Mutational analysis of a minibinder against glia maturation factor

Target, glia maturation factor: MSDSLVVCEVDPALKEKLRKFRFRKETDNAAIIMKVDRDRQMVVLEEEFQNISPEELKSELPERQPRFVVYSYKYVHEDGRVSYPLCFIFSSPVGCKPEQQMMYAGSKNRLVQTAELTKVFEIRTTDDLTEAWLQEKLSFFR

Starting binder, 74 residues: MSYEEKLKKIVEKHPNIFKKLGEEYAEVFGVESLNEDDIERILYYYYNEYDDAPYEELSDDQKEMVEELKEVLQ

Modelled complex:
């Protein structure tokens, strides 16, 4: 009973990639898409992208399966300063299989801790992932 | 002063913050010492993570470092 909550480990290769990704200084938008491997009960790398816009990233996400994303996004603040925040995005579309949603939801916090990221967002449909949405989320920071 | 000299001064002024990040960087990349490119990558990470953080959530040391980096990394 107490072990009904499934918390997937982070694949060591993915952990290494996430730890290195934090220290990028490249100024293009870049993304890492991750998934739960159900057979291994691990969060694993699915695909990496360079030079990917929010709209292109949206098109790479399955509409009916959950995914985790780390996205380095070039953000121009209202005062004109430029930064490249690292955004963790949990895509949890409505209508996914319950057991899949449970595995992803149970594994999110460990993955966020592993990636050591502070900007954590969730979307309930891939249609939510737009540049306007991301800019709105980032605008709530200073 | 040069860009590199400005970054080194910021590191020297904030040794506790930089030491923690530098140790992690060195472990992740398997290096025994940090060159100027390594230092720049660490400072970009710090700036990108904390430049927009609410000031009430940061220590005085952290706030000062963010403001210094904002001027240099523009």
């Amino acid at each position: 009973m107490s072990d009904s909550l499934v918390v997937c480990e982070v694949d060591p290769a993915l952990k290494e990639k996430l730890r290195k990704f934090r220290f990028r200084k490249e100024t293009d938008n870049a993304a890492i898409i991750m998934k739960v491997d159900r057979d291994r009960q691990m969060v694993v790398l699915e695909e990496e992208f360079q030079n990917i816009s929010p709209e292109e990233l949206k098109s790479e996400l399955p509409e009916r399966q959950p995914r985790f994303v780390v996205y380095s996004y070039k953000y121009v603040h209202e005062d004109g300063r430029v930064s490249y925040p690292l955004c963790f995005i949990f895509s949890s579309p409505v209508g996914c299989k319950p057991e899949q949603q449970m595995m992803y939801a149970g594994s999110k916090n460990r993955l966020v801790q592993t990636a050591e990221l502070t900007k954590v967002f969730e979307i309930r449909t891939t249609d939510d992932l737009t540049e306007a949405w991301l800019q709105e989320k980032l605008s709530f920071f200073r | 002063m040069s860009y590199e000299e400005k970054l080194k001064k910021i590191v020297e002024k904030h040794p506790n913050i930089f030491k923690k990040l530098g140790e992690e960087y060195a472990e992740v990349f398997g290096v025994e010492s940090l060159n100027e490119d390594d230092i720049e990558r660490i400072l970009y990470y710090y700036y990108n993570e904390y430049d927009d953080a609410p000031y009430e959530e940061l220590s005085d040391d952290q706030k000062e470092m963010v403001e210094e980096l904002k001027e240099v990394l523009q």

The site had two mostly basic patches. On the first, binder helices 2 and 3 surrounded target F23 and its neighbors R19, K20, R22 and K25. On the second, the end of helix 3, the following loop and helix 4 met target R81, Y84, K119, F141 and R142. All structures and outcomes here were computed, and no affinity was measured. Each design was compared with the parent sequence, the best design up to that point. Target residues are labeled as such, and all others belong to the binder.

The first design carried D51->H in helix 3. The aspartate formed a salt bridge with target R81 and a backbone hydrogen bond to target R142. Predicted binding was reduced. Histidine kept the hydrogen bond but lost the salt bridge, suggesting that this arginine-rich patch favored a negative charge here.

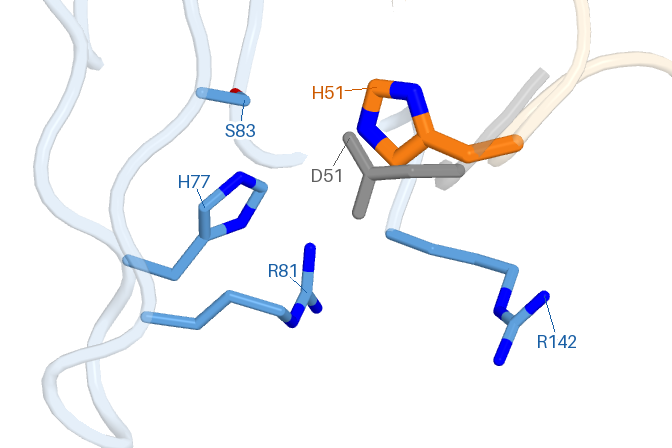
D51->H near target H77, R81, S83 and R142, with the old side chain gray, the new one orange and target residues blue. These views use one predicted model apiece and draw its polar contacts as dashes; some don't hold up in repeat predictions, and the text doesn't count them.

In helix 2, E27->D shortened a side chain that paired with target R19. The design underperformed in silico by a wide margin. Aspartate still formed the salt bridge, but E24 lost its own to target R19, and R41 lost contact with target F23. Charge alone was evidently insufficient: the shorter reach may have shifted the helices, and aspartate also supports a helix less well than glutamate.

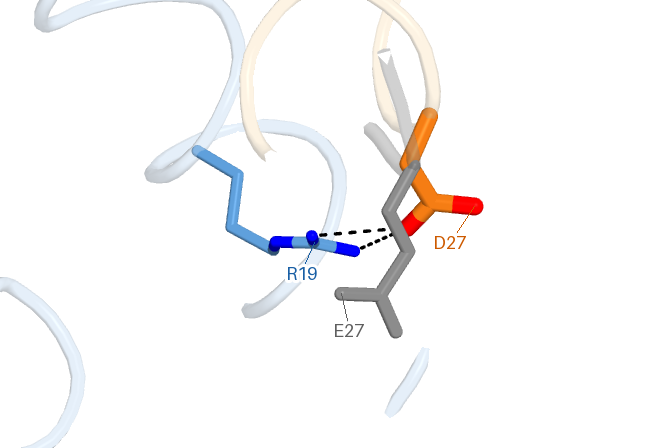
E27->D beside target R19.

The mutation I42->P replaced a helix 3 isoleucine that rested against target F23. It was predicted to be strongly deleterious, and no reliable binding mode emerged. Proline lacks the amide hydrogen needed for helical hydrogen bonding, so it probably distorted a helix that supplied much of the interface.

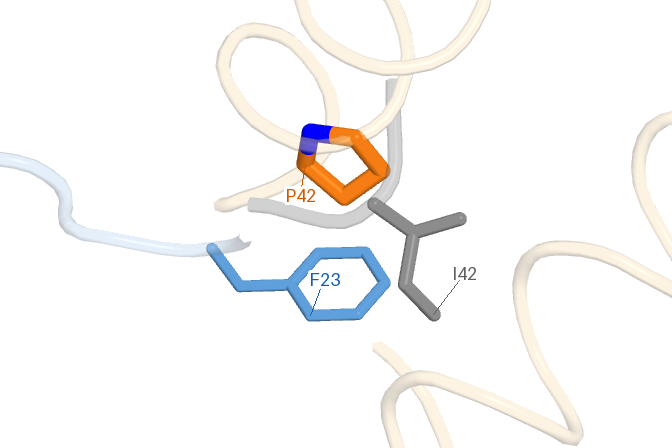
I42->P beside target F23.

With E27->R, the partner of target R19 was reversed in charge. Predicted binding fell sharply. The arginine found a salt bridge with target E16 but sat near the like charge of target R19, and R41 again lost its packing against target F23. Together with the aspartate result, this suggested that position 27 needed both the charge and the length of glutamate.

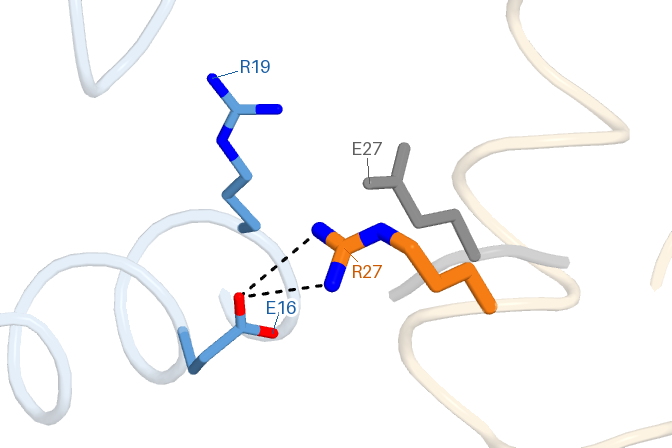
E27->R with target E16 and R19.

Two mutations in helix 2, Y25->Q and V28->I, were combined. The tyrosine lay against target F23, and the valine against target R19 and K20. The pair was predicted to destabilize the complex severely, and the binder could not be placed with confidence. Loss of the aromatic contact or crowding by the larger isoleucine could have been responsible, but the two were not separated.

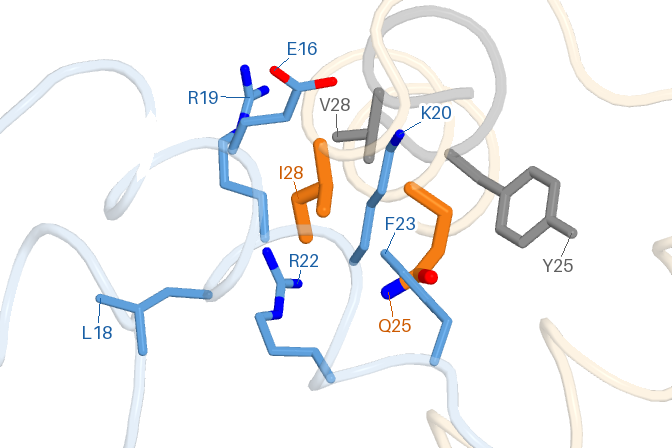
Y25->Q and V28->I, superimposed on the parent's pose, with target R19, K20, R22 and F23.

Another design joined N48->Y in helix 3 to Y55->Q in the following loop. N48 touched target Y84 and hydrogen-bonded to its backbone, while Y55 lay against target R142. Predicted binding was greatly reduced, with no dependable model of the complex. A bulky ring may not have fitted where the small amide met the backbone, or glutamine may have been a poor substitute for a ring against arginine.

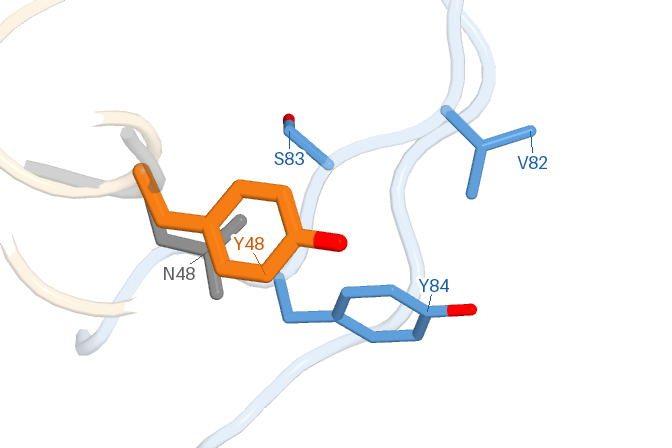
N48->Y near target V82, S83 and Y84.

The loop mutation D52->N removed a charge with little change in shape. The aspartate formed a salt bridge with target K119, touched target F141 and R142, and shared a backbone hydrogen bond with the latter. This design outperformed the parent sequence in silico and replaced it. Asparagine lay against target K119 and F141 without the salt bridge, while D51 and E67 gained salt bridges to target R142, and Y47 reached target S83. The neutral amide may have let the loop settle so that other acidic residues could engage the arginine.

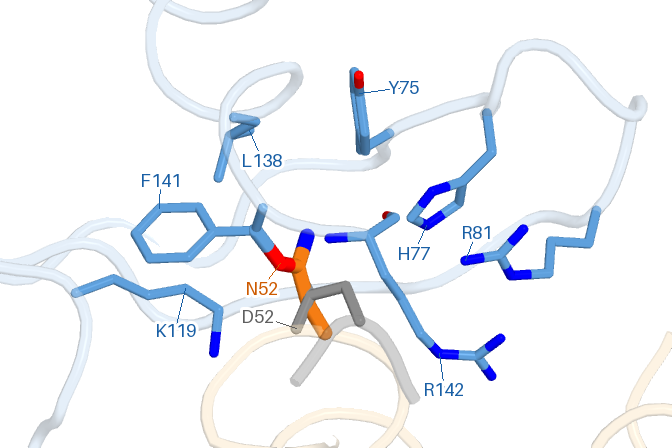
D52->N among target Y75, H77, R81, K119, F141 and R142.

On this background, E32->D altered a loop residue with no persistent target contact. Predicted binding was unchanged, and the parent sequence was retained. Aspartate also stayed clear of the target, which probably explains why the substitution that was costly at position 27 was tolerated here.

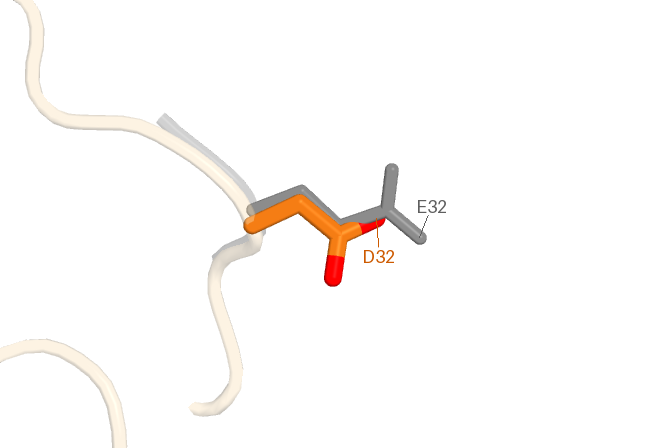
E32->D, with no target residue near enough to be shown.

At the binder's C-terminus, Q74->G removed a side chain from a residue that touched target R81 and hydrogen-bonded to the backbone of target V82. The mutation was predicted to be neutral and was not kept. Glycine only grazed those residues, but Y47 formed hydrogen bonds to both, perhaps offsetting the loss.

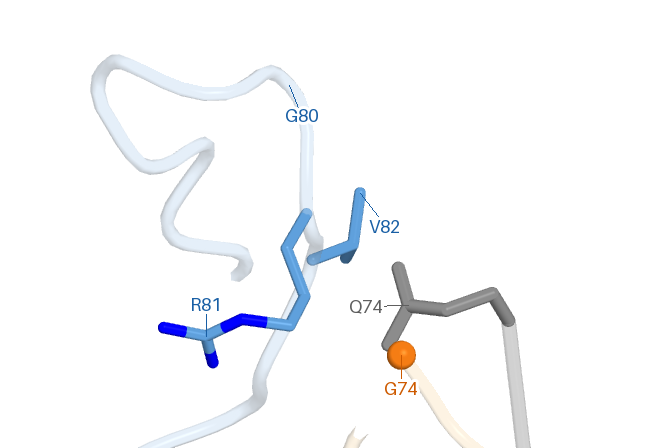
Q74->G beside target G80, R81 and V82.

Y44->R in helix 3 was paired with A53->S in the loop. The tyrosine rested on target K25 and the alanine on target F141. The design performed about as well as the parent sequence in silico and was set aside. Both new residues made only marginal contacts. Neither original contact appeared essential, although opposing effects could have canceled.

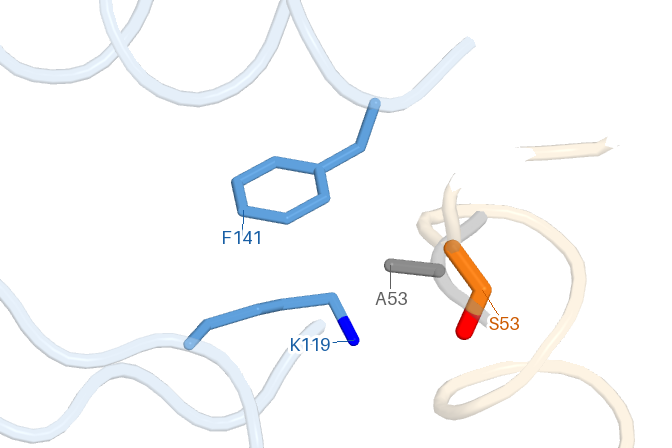
A53->S near target K119 and F141.

In helix 4, E67->G removed a glutamate that had paired with target R142 since the change at position 52. This was predicted to destabilize the complex. Glycine made no lasting contact, and R41 and Y44 lost interactions at the other patch. The missing salt bridge and the flexibility of glycine within a helix were both plausible causes.

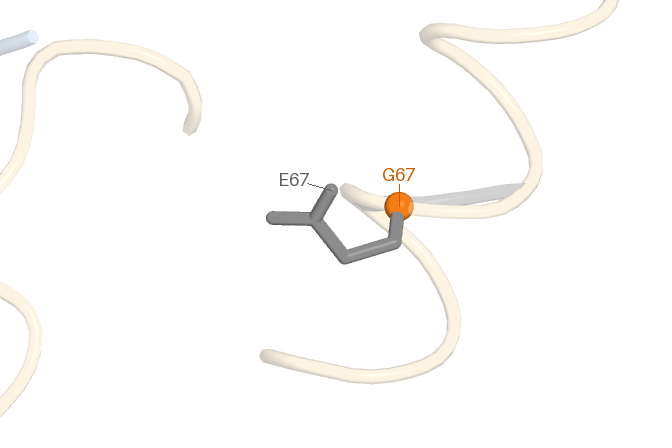
E67->G, with the parent binder superimposed on the new pose and no target residue near enough to be shown.

Tryptophans were introduced together as E24->W and Y44->W. E24, in helix 2, formed a salt bridge with target R22 while lying near the like charge of target E116, and Y44 contacted target K25. The combination was predicted to be highly deleterious, yielding no credible binding mode. Loss of the salt bridge or the bulk of either ring might account for this.

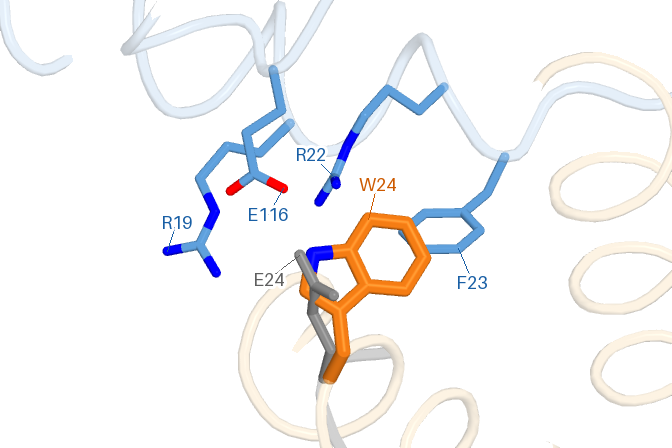
E24->W, superimposed on the parent's pose, with target R19, R22, F23 and E116.

The next design combined E40->K with A53->V. E40, in helix 3, lay against target K25 and formed a salt bridge with it, while A53 touched target F141. The design fell far below the parent sequence in silico. K40 made no stable contact, V53 only brushed target T118, and R41 and Y44 lost contacts around target F23, K25 and E26. Repulsion between lysines was a likely contributor, but the branched valine may also have displaced the loop.

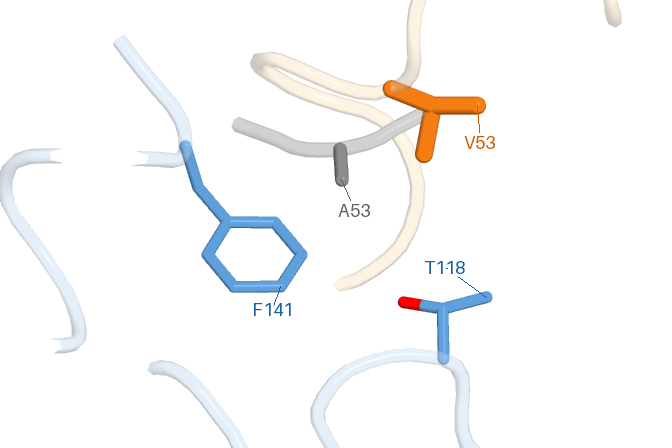
A53->V near target T118 and F141.

V66->D placed an acid in helix 4, where valine had made only glancing contact with target R142. Predicted binding was reduced. The aspartate did pair with that arginine, but E67 stopped doing so, D51 lost its salt bridge to target R81, and N52 lost contact with target K119. The new charge seemed to compete with existing interactions instead of adding to them.

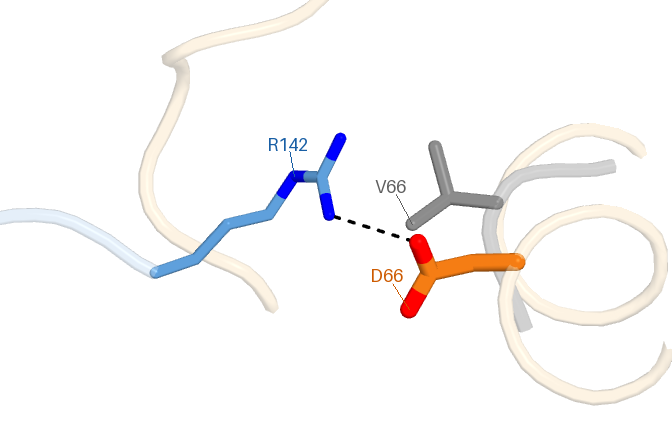
V66->D beside target R142.

Charges were changed at two positions by D51->R and Q74->E. By now D51 bridged target R81 and R142 and hydrogen-bonded to target H77, while Q74 touched target R81 and the backbone of target V82. The pair was predicted to destabilize the complex markedly. R51 lost the salt bridges and faced the like charge of target R81, and E74 retained its packing but not the hydrogen bond. Since histidine at 51 had been unfavorable and glycine at 74 neutral, the charge reversal was the likelier cause.

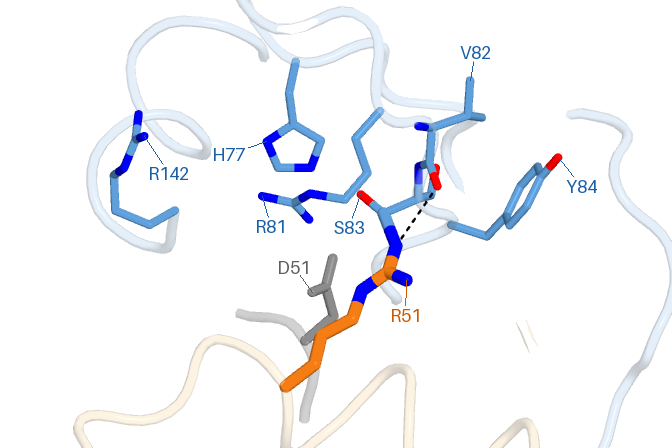
D51->R among target H77, R81, V82, S83, Y84 and R142.

Y44->R was tried again, this time with K70->I in helix 4. Y44 rested on target K25, while K70 formed a salt bridge with target D79 but lay against the positively charged target R81. Predicted binding was greatly improved, and both mutations were kept. R44 and I70 preserved the packing against target K25 and R81, respectively. Y47 and N52 gained hydrogen bonds involving the backbone, to target V82 and K119, and P54 met target F141. Isoleucine may have relieved repulsion while offering a nonpolar surface to the arginine's hydrocarbon stem, outweighing the lost salt bridge. The earlier neutral design containing Y44->R pointed toward K70->I as the main contributor, but neither mutation was tested alone.

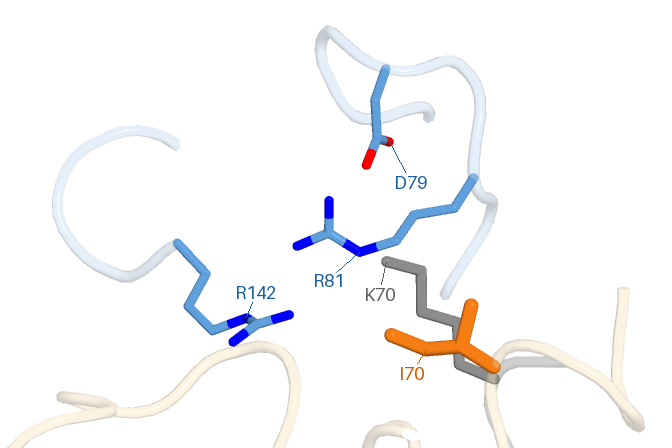
K70->I with target D79, R81 and R142.

The best design overall thus carried Y44->R, D52->N and K70->I. It far outperformed the starting binder in silico, and its interface was modeled with confidence.

Final binder: MSYEEKLKKIVEKHPNIFKKLGEEYAEVFGVESLNEDDIERILRYYYNEYDNAPYEELSDDQKEMVEELIEVLQ

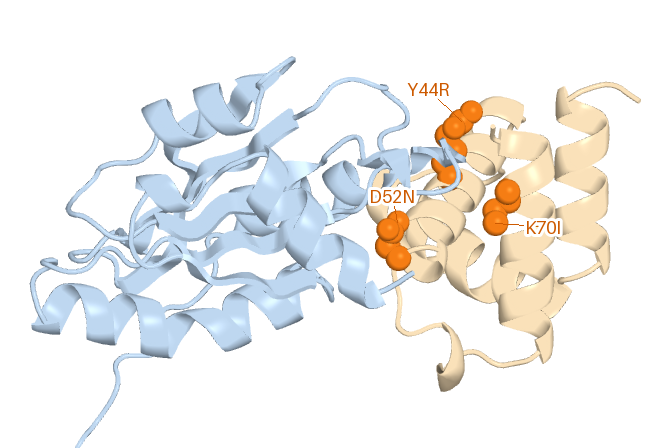
The final complex, with the target pale blue, the binder pale orange and side chains that differ from the start as orange spheres.

At the first patch, the predictions favored nonpolar contacts around target F23, K20 and R19, supplied by Y25, V28, F29, R41 and Y45. Acidic residues bordered these, with E24 facing target R22, E27 facing target R19, and D37 and E40 facing target K25. The evidence was clearest at position 27, where glutamate was preferred over both a shorter acid and a base. Position 44 accepted tyrosine or arginine.

At the second patch, the predictions favored aspartate at 51 and glutamate at 67 for target R81 and R142, a neutral amide at 52 against target K119, and probably a nonpolar residue at 70. N48 and Y55 remained in contact with target Y84 and R142, while positions 32 and 74 tolerated the changes tried. The predictions argued against proline or glycine within the contacting helices, against positive charge at 27 and probably at 40 and 51, and, less certainly, against bulky rings at 24, 44 or 48. Although the site was basic, added negative charge was no general remedy: an acid at 66 was predicted to be deleterious, and removing the one at 52 beneficial.